The target is an AlpA family transcriptional regulator from Morganellaceae, possibly a single domain of it: MLIRKVEIENKDDINQEVAMKKETNLLVDMKYITECTKMTDKWFYALIKKGQFPKPIKLGRSSRWWLSDIHDWISSQQEGARHD

The starting design is a 93-residue minibinder: SEEAEEEVAEDAEEALEELAEKLGLSPEEKAEFILANYASSVRMLKRFFRDYQRKKRSGKASPRYLRMLKRPMRILRLYIKRLGRAIMRMAAQ

Backbone model:
């Protein structure tokens, strides 16, 4: 069971997010995401605004995502019938 | 490149440390957190591999899509290796 809640507004939200995450793993940044997908950062920020991409975890001034969230997003996009 | 992927794994290890600091973990709690992250990462690698093989056998995944699935696995292997070394260093203390 994987329940996703992304609340990064304070330390209690971070603790709750980590406690609810079944598979904590490595954190990546936007540079990794753009290099992996070959899409631009502007593309992903637009998706975040639309609620169609995971919100980042703020660590200081950097934005980070769990690798599992990125993998699951990539997996769902290809299953969603885009063939290049 | 392999060097770029190693940098991602290194940066990720640093980010995990920063997260532990933000959570206010004691030294013992931090060790447990890193060990749990190591175990979770190993399970994740196995899950990613199963997903990759399923997609490859389906015949529907493009080579580009398969490469996008392989990159996380390579980086995750490097990350797991780094955490293993960190766990060994903590155990030596």
């Amino acid at each position: 069971m994987l329940i996703r809640k992304v609340e990064i507004e304070n330390k209690d939200d971070i603790n709750q997010e980590v406690a609810m995450k079944k598979e904590t793993n490595l954190l990546v940044d936007m540079k990794y995401i753009t290099e992996c997908t070959k899409m631009t950062d502007k593309w992903f920020y637009a998706l975040i605004k639309k609620g169609q991409f995971p919100k980042p975890i703020k660590l200081g001034r950097s934005s980070r995502w769990w690798l599992s969230d990125i993998h699951d997003w990539i997996s769902s996009q290809q299953e969603g019938a885009r063939h290049d | 490149s392999e060097e770029a992927e190693e940098e991602v794994a290194e940066d990720a290890e640093e980010a995990l440390e920063e997260l532990a600091e933000k959570l206010g973990l004691s030294p013992e709690e931090k060790a447990e957190f890193i060990l749990a992250n190591y175990a979770s990462s190993v399970r994740m690698l196995k899950r990613f591999f199963r997903d990759y093989q399923r997609k490859k056998r389906s015949g529907k995944a493009s080579p580009r899509y398969l490469r996008m699935l392989k990159r996380p696995m390579r980086i995750l292997r490097l990350y797991i290796k780094r955490l293993g070394r960190a766990i060994m260093r903590m155990a030596a203390q």

The site on the target includes a loop running from T24 to L27, a strand carrying K58 and L59, the nearby R64 and W66, and helical surfaces around Y32 and from L67 to Q78. The binder meets it with three helices. Helix 1 lies against L26, L27, L59 and W66, helix 2 runs from N25 to H71, and helix 3 touches L26, Y32, L67 and I74.

All structures and binding effects here are computed, not measured. Each variant is compared with the template, meaning the best design so far.

## Variant 1: K22Q

Binder K22, in helix 1, hydrogen-bonds to the backbone of target K58. Grafting K22Q onto the starting design greatly improves its predicted grip on the target, and this variant becomes the template.

Q22 keeps that bond, adds one to the backbone of target G60 and rests against L59. An amide can both donate and accept hydrogen bonds, which may suit this exposed backbone. Other contacts change too, with binder D51 leaving target H71, so the gain may not be purely local.

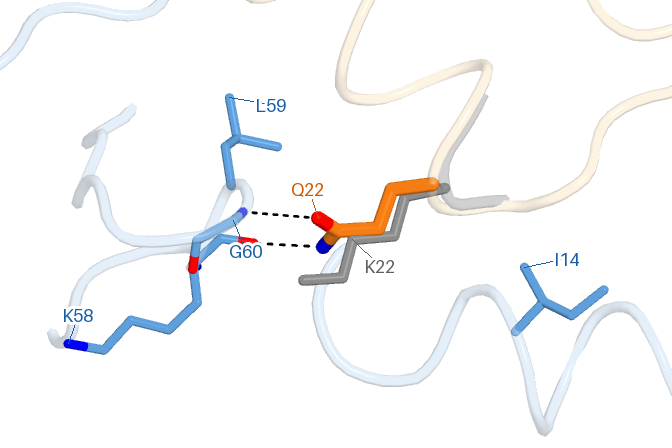
K22Q beside target I14, K58, L59 and G60, with the old side chain in gray, the new one in orange and target residues in blue. In every panel, a dashed line is a polar contact in that particular model; the description keeps to bonds found in a majority of the models.

## Variant 2: Y79R

Binder Y79, in helix 3, lies against target N25 and L26. What Y79R produces is much weaker predicted binding, so the tyrosine stays.

R79 finds no lasting partner, and the binder sits differently on the target. The aromatic ring probably gives this loop a broad packing surface that a flexible, charged chain cannot replace.

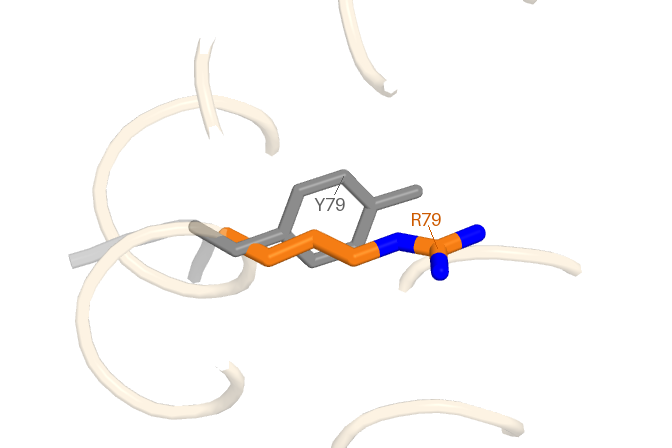
Y79R, with the old binder overlaid on the variant's pose and no target residue near enough to draw.

## Variant 3: A12N

Binder A12, in helix 1, touches target L26. If the binder is given A12N, it is expected to bind about as well as before, and the template keeps alanine.

N12 contacts target L26 and L27 and hydrogen-bonds to the L27 backbone. The new bond may only repay the cost of stripping water from an amide.

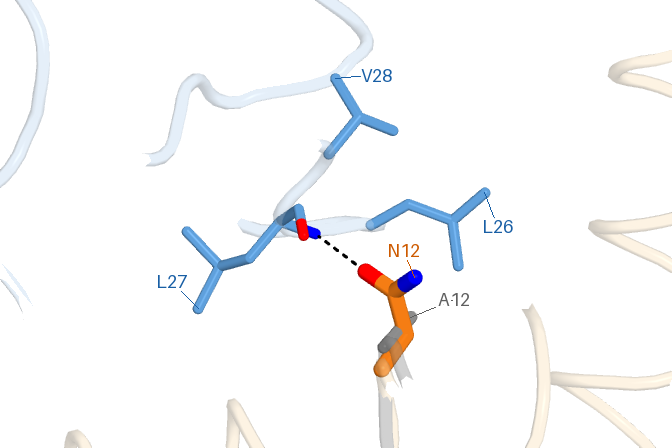
A12N with target L26, L27 and V28.

## Variant 4: R47N

In the template, R47 of binder helix 2 forms a salt bridge with target E23. When R47N is modeled, the stability of the complex is essentially unaffected, and the substitution is not kept.

The shorter N47 makes no persistent contact, while binder L16 gains target W66 and binder M44 gains N25 and L67. Either the salt bridge is worth little, as is common near solvent, or the added packing offsets its loss.

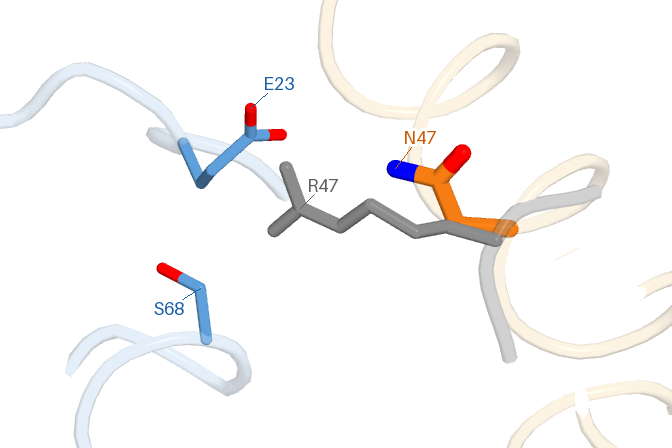
R47N with target E23 and S68.

## Variant 5: M44L

Binder M44, in helix 2, rests against target S68. For M44L, the computed verdict is a gain. The template now carries both K22Q and M44L.

L44 retains target S68 and also engages N25 and L67. Leucine is hydrophobic like methionine but branched and less flexible, so it plausibly fills this space at a lower cost in lost motion.

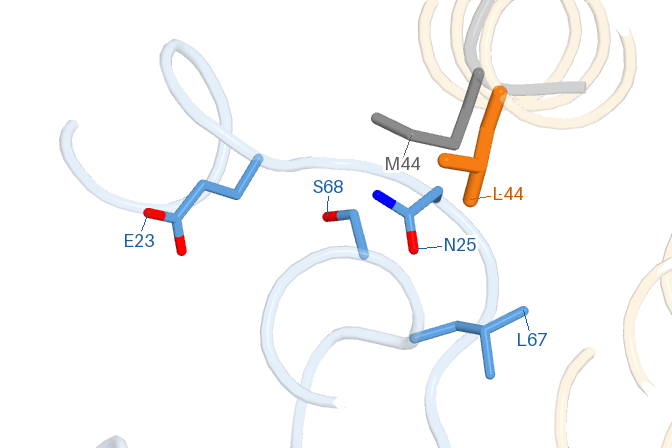
M44L with target E23, N25, L67 and S68.

## Variant 6: K60R

Binder K60 sits in a loop and has no regular contact with the target. Grafting K60R onto the template leaves its predicted grip about the same, so lysine remains.

R60 only grazes target R82. Exchanging one positive side chain for another at the fringe of the interface probably changes little that matters.

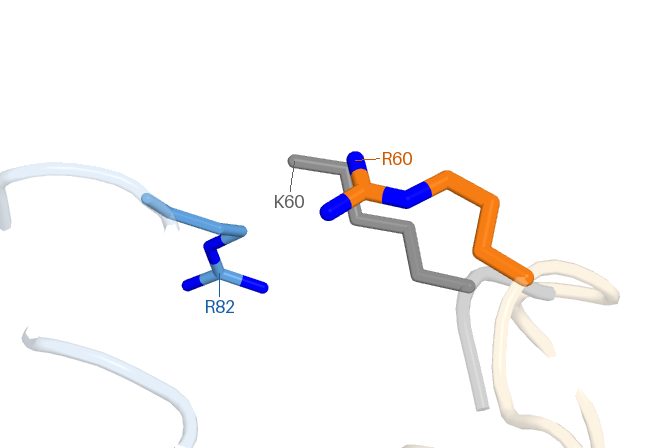
K60R with target R82.

## Variant 7: A12V

Binder A12 is still in contact with target L26. What A12V produces in the model is far weaker binding, and it is discarded.

V12 touches target L26, L27 and V28, and contacts appear elsewhere, including binder M68 with target T37. More contact is therefore no guarantee of a better fit. Since asparagine is tolerated, size alone is an unlikely cause. Valine branches at the beta carbon, right beside the backbone, which may crowd the target and also suits a helix poorly.

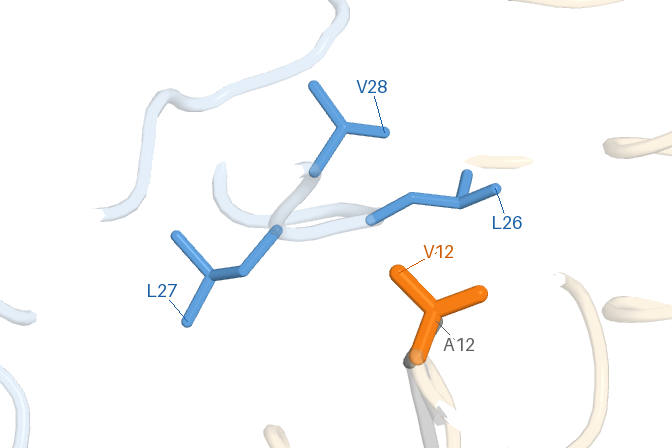
A12V with target L26, L27 and V28.

## Variant 8: N37A

Binder N37, in helix 2, lies against target N25 and hydrogen-bonds to its backbone. Given N37A, the binder is predicted to bind much as it does already, and the template is unchanged.

A37 just brushes target T24 and N25, and binder S40 loses its bond to the T24 backbone. However, S40 now rests on N25, and binder Y79 hydrogen-bonds to the N25 backbone. These neighbors appear to compensate.

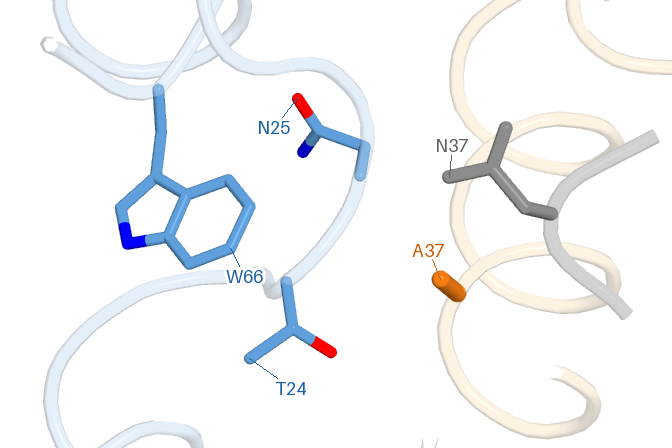
N37A with target T24, N25 and W66.

## Variant 9: L23F

Binder L23, in helix 1, touches target N15 in the starting design but has no consistent partner in the template. When L23F is modeled, the complex is about as stable as before, and leucine is retained.

F23 finds no partner either. The nearby stretch of target is largely polar and acidic, and presumably offers the ring no pocket.

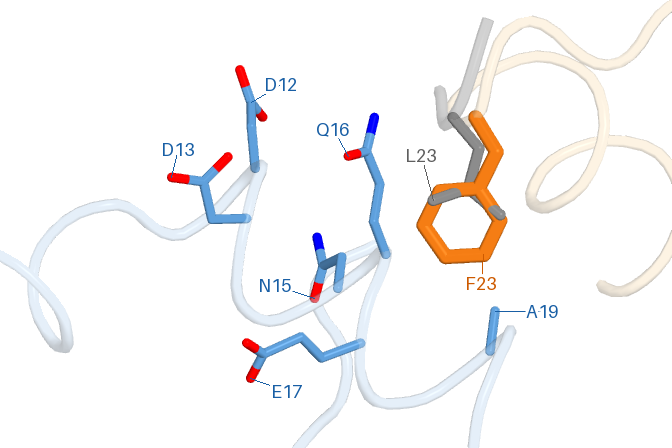
L23F with target D12, D13, N15, Q16, E17 and A19.

## Variant 10: L23T

This substitution replaces the same unengaged binder leucine with a smaller, polar residue. The predicted verdict on L23T is neutral, and it is not carried forward.

T23 also stays clear of the target. The hydrogen bond to the target T24 backbone passes from binder S40 to N37, with no evident net effect. Hydrophobic bulk seems unnecessary at position 23.

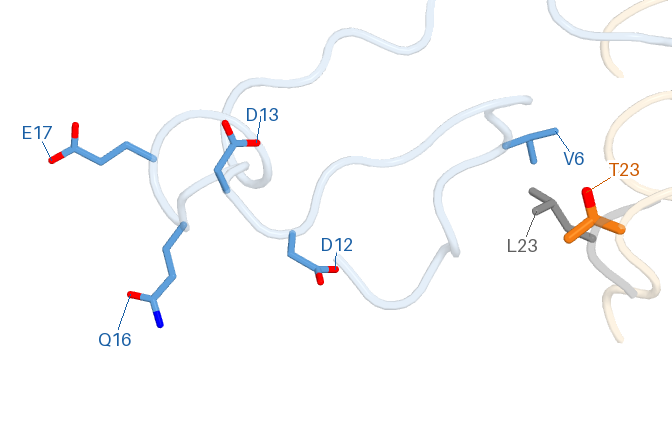
L23T with target V6, D12, D13, Q16 and E17.

## Variant 11: A15E

Binder A15, in helix 1, nestles against target L27 and R64. Grafting A15E onto the template sharply loosens its predicted grip, so alanine stays.

E15 forms a salt bridge with target R64 and touches I3, but the binder shifts. Binder L19 loses target L59 and W66, and binder Q22 loses its bond to the K58 backbone. The likely lesson is that a charge pair cannot pay for displacing the helix that carries it.

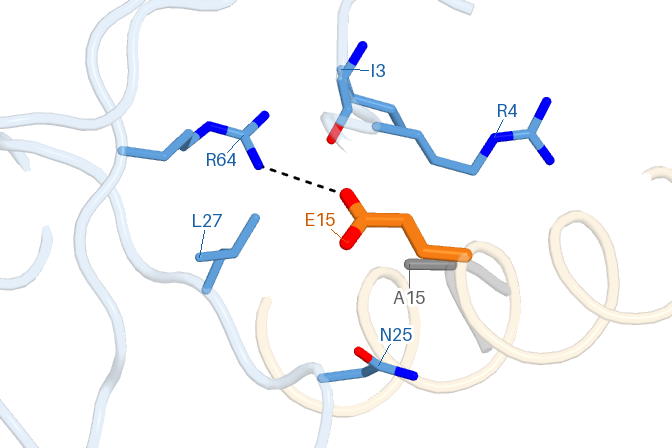
A15E with target I3, R4, N25, L27 and R64, the old binder overlaid on the variant's pose.

## Variant 12: A15L

Here binder A15, next to target L27 and R64, is exchanged for a larger hydrophobic residue. What A15L produces is much weaker computed binding, and it too is set aside.

L15 keeps both partners and reaches target L59. Yet the binder moves again: its L19 and Q22 both leave L59, and the bond to the K58 backbone disappears. With glutamate and leucine disrupting the same region, the common problem is probably size.

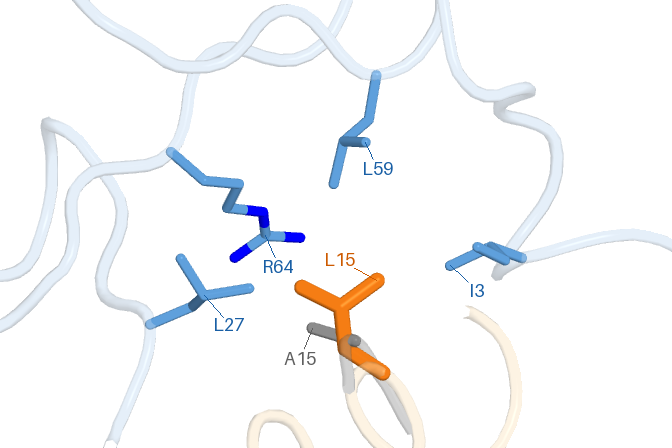
A15L with target I3, L27, L59 and R64.

## Variant 13: L23K

Binder L23, which has no firm hold on the target, now gives way to a positive residue. With L23K, the binder is expected to bind no differently, and the template stands.

K23 forms no lasting salt bridge, although target D12, D13 and E17 are nearby. That stretch may be too mobile or too well solvated to reward an opposite charge.

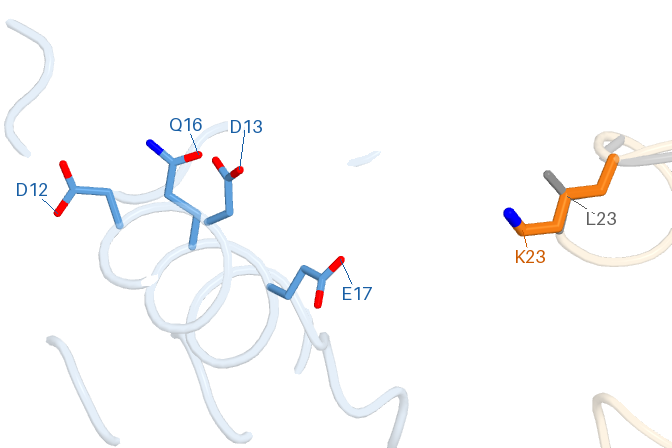
L23K with target D12, D13, Q16 and E17.

## Variant 14: Q22K

Binder Q22 hydrogen-bonds to the backbone of target K58 and G60 and rests on L59. Q22K restores the original lysine, this time alongside L44. When it is modeled, the complex is about equally stable, and the template keeps glutamine.

K22 only skims target I14, L59 and G60. Given the large predicted gain in variant 1, this is surprising, and the contacts do not explain it. The benefit of glutamine may depend on the rest of the binder, or the first comparison may overstate it.

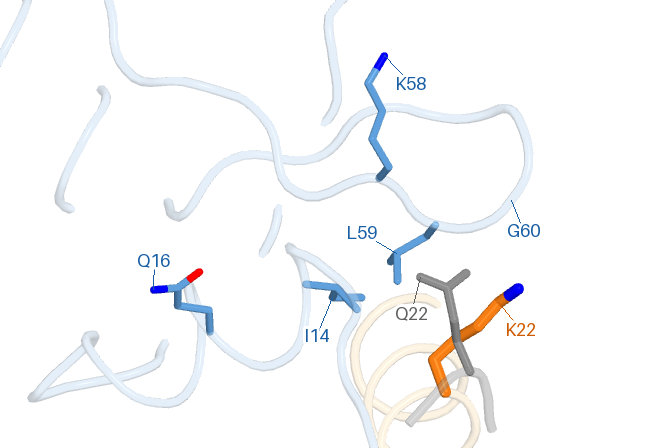
Q22K with target I14, Q16, K58, L59 and G60.

## Variant 15: Q22R

Binder Q22, with its bonds to the target K58 and G60 backbone, is replaced by arginine. For Q22R the computed verdict is neutral, so glutamine remains.

R22 lies against target L59 without those bonds, and binder L44 loses target L67. As with lysine, this suggests that the backbone bonds are dispensable once L44 is present.

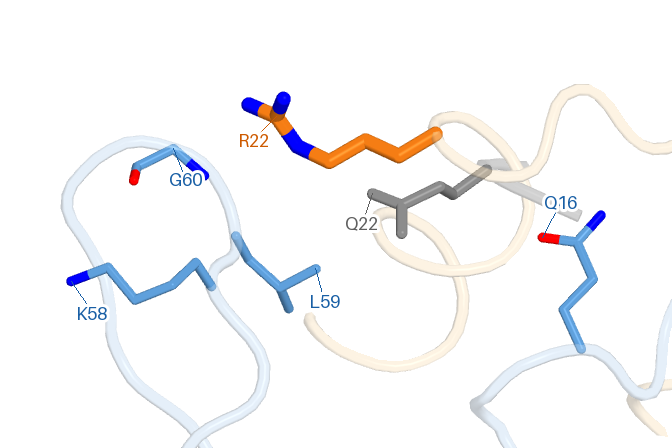
Q22R with target Q16, K58, L59 and G60.

## Variant 16: A12I

Binder A12, against target L26, is changed to isoleucine. Grafting A12I onto the template greatly loosens its predicted grip, and the substitution is dropped.

I12 meets target V28 and Y32 instead, and the binder slides. Binder A15 loses target L27, binder L19 loses L59 and W66, and binder E5 comes close to the like-charged target E35. Isoleucine shares valine's beta branch and asparagine does not, which supports shape near the backbone as the cause.

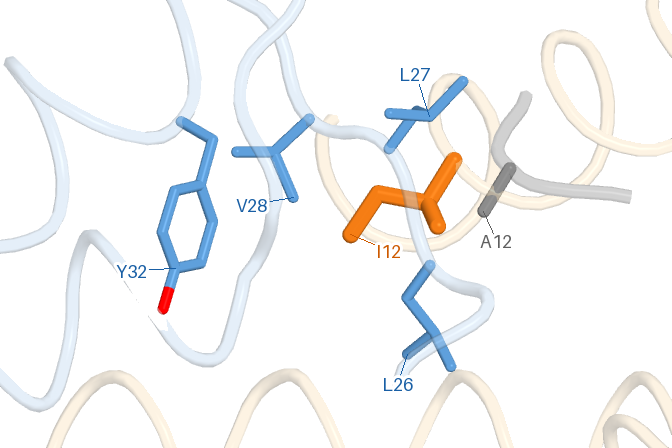
A12I with target L26, L27, V28 and Y32.

## What the target wants

The best design overall carries K22Q and M44L: SEEAEEEVAEDAEEALEELAEQLGLSPEEKAEFILANYASSVRLLKRFFRDYQRKKRSGKASPRYLRMLKRPMRILRLYIKRLGRAIMRMAAQ

Its predicted binding is far better than that of the starting design, and its interface is modeled with confidence.

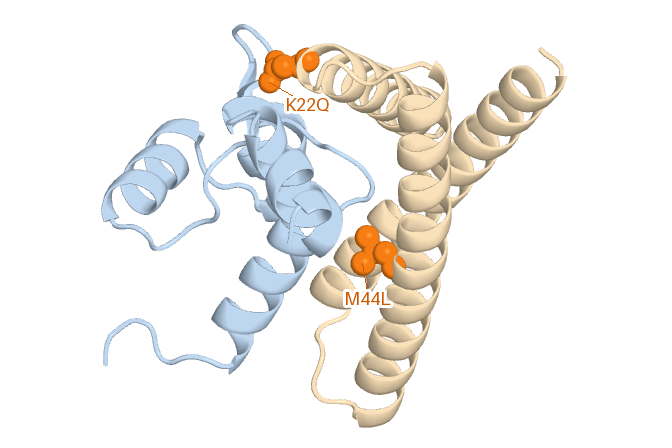
The whole final complex, with the target in pale blue, the binder in pale orange and the side chains that differ from the start as orange spheres.

The predictions favor a close approach by binder helix 1, with alanine at 12 against target L26 and at 15 against L27 and R64. This apparently lets binder L19 sit on target L59 and W66. They also favor leucine at 44, against target N25, L67 and S68, and tyrosine at 79, against N25 and L26. Glutamine is a reasonable choice at 22, though lysine and arginine do about as well alongside L44.

Binder L16, F48, M68, P72, I75 and L76 add hydrophobic packing on target L26, Y32, W66, L67, H71 and I74, but their individual importance is untested. Binder positions 23, 37, 47 and 60 tolerate the substitutions tried without gaining from them.

The predictions argue against beta-branched residues at 12, larger side chains at 15 and arginine in place of Y79. On this target, they favor preserving the snug fit of the helices over adding a contact that pushes them out of place.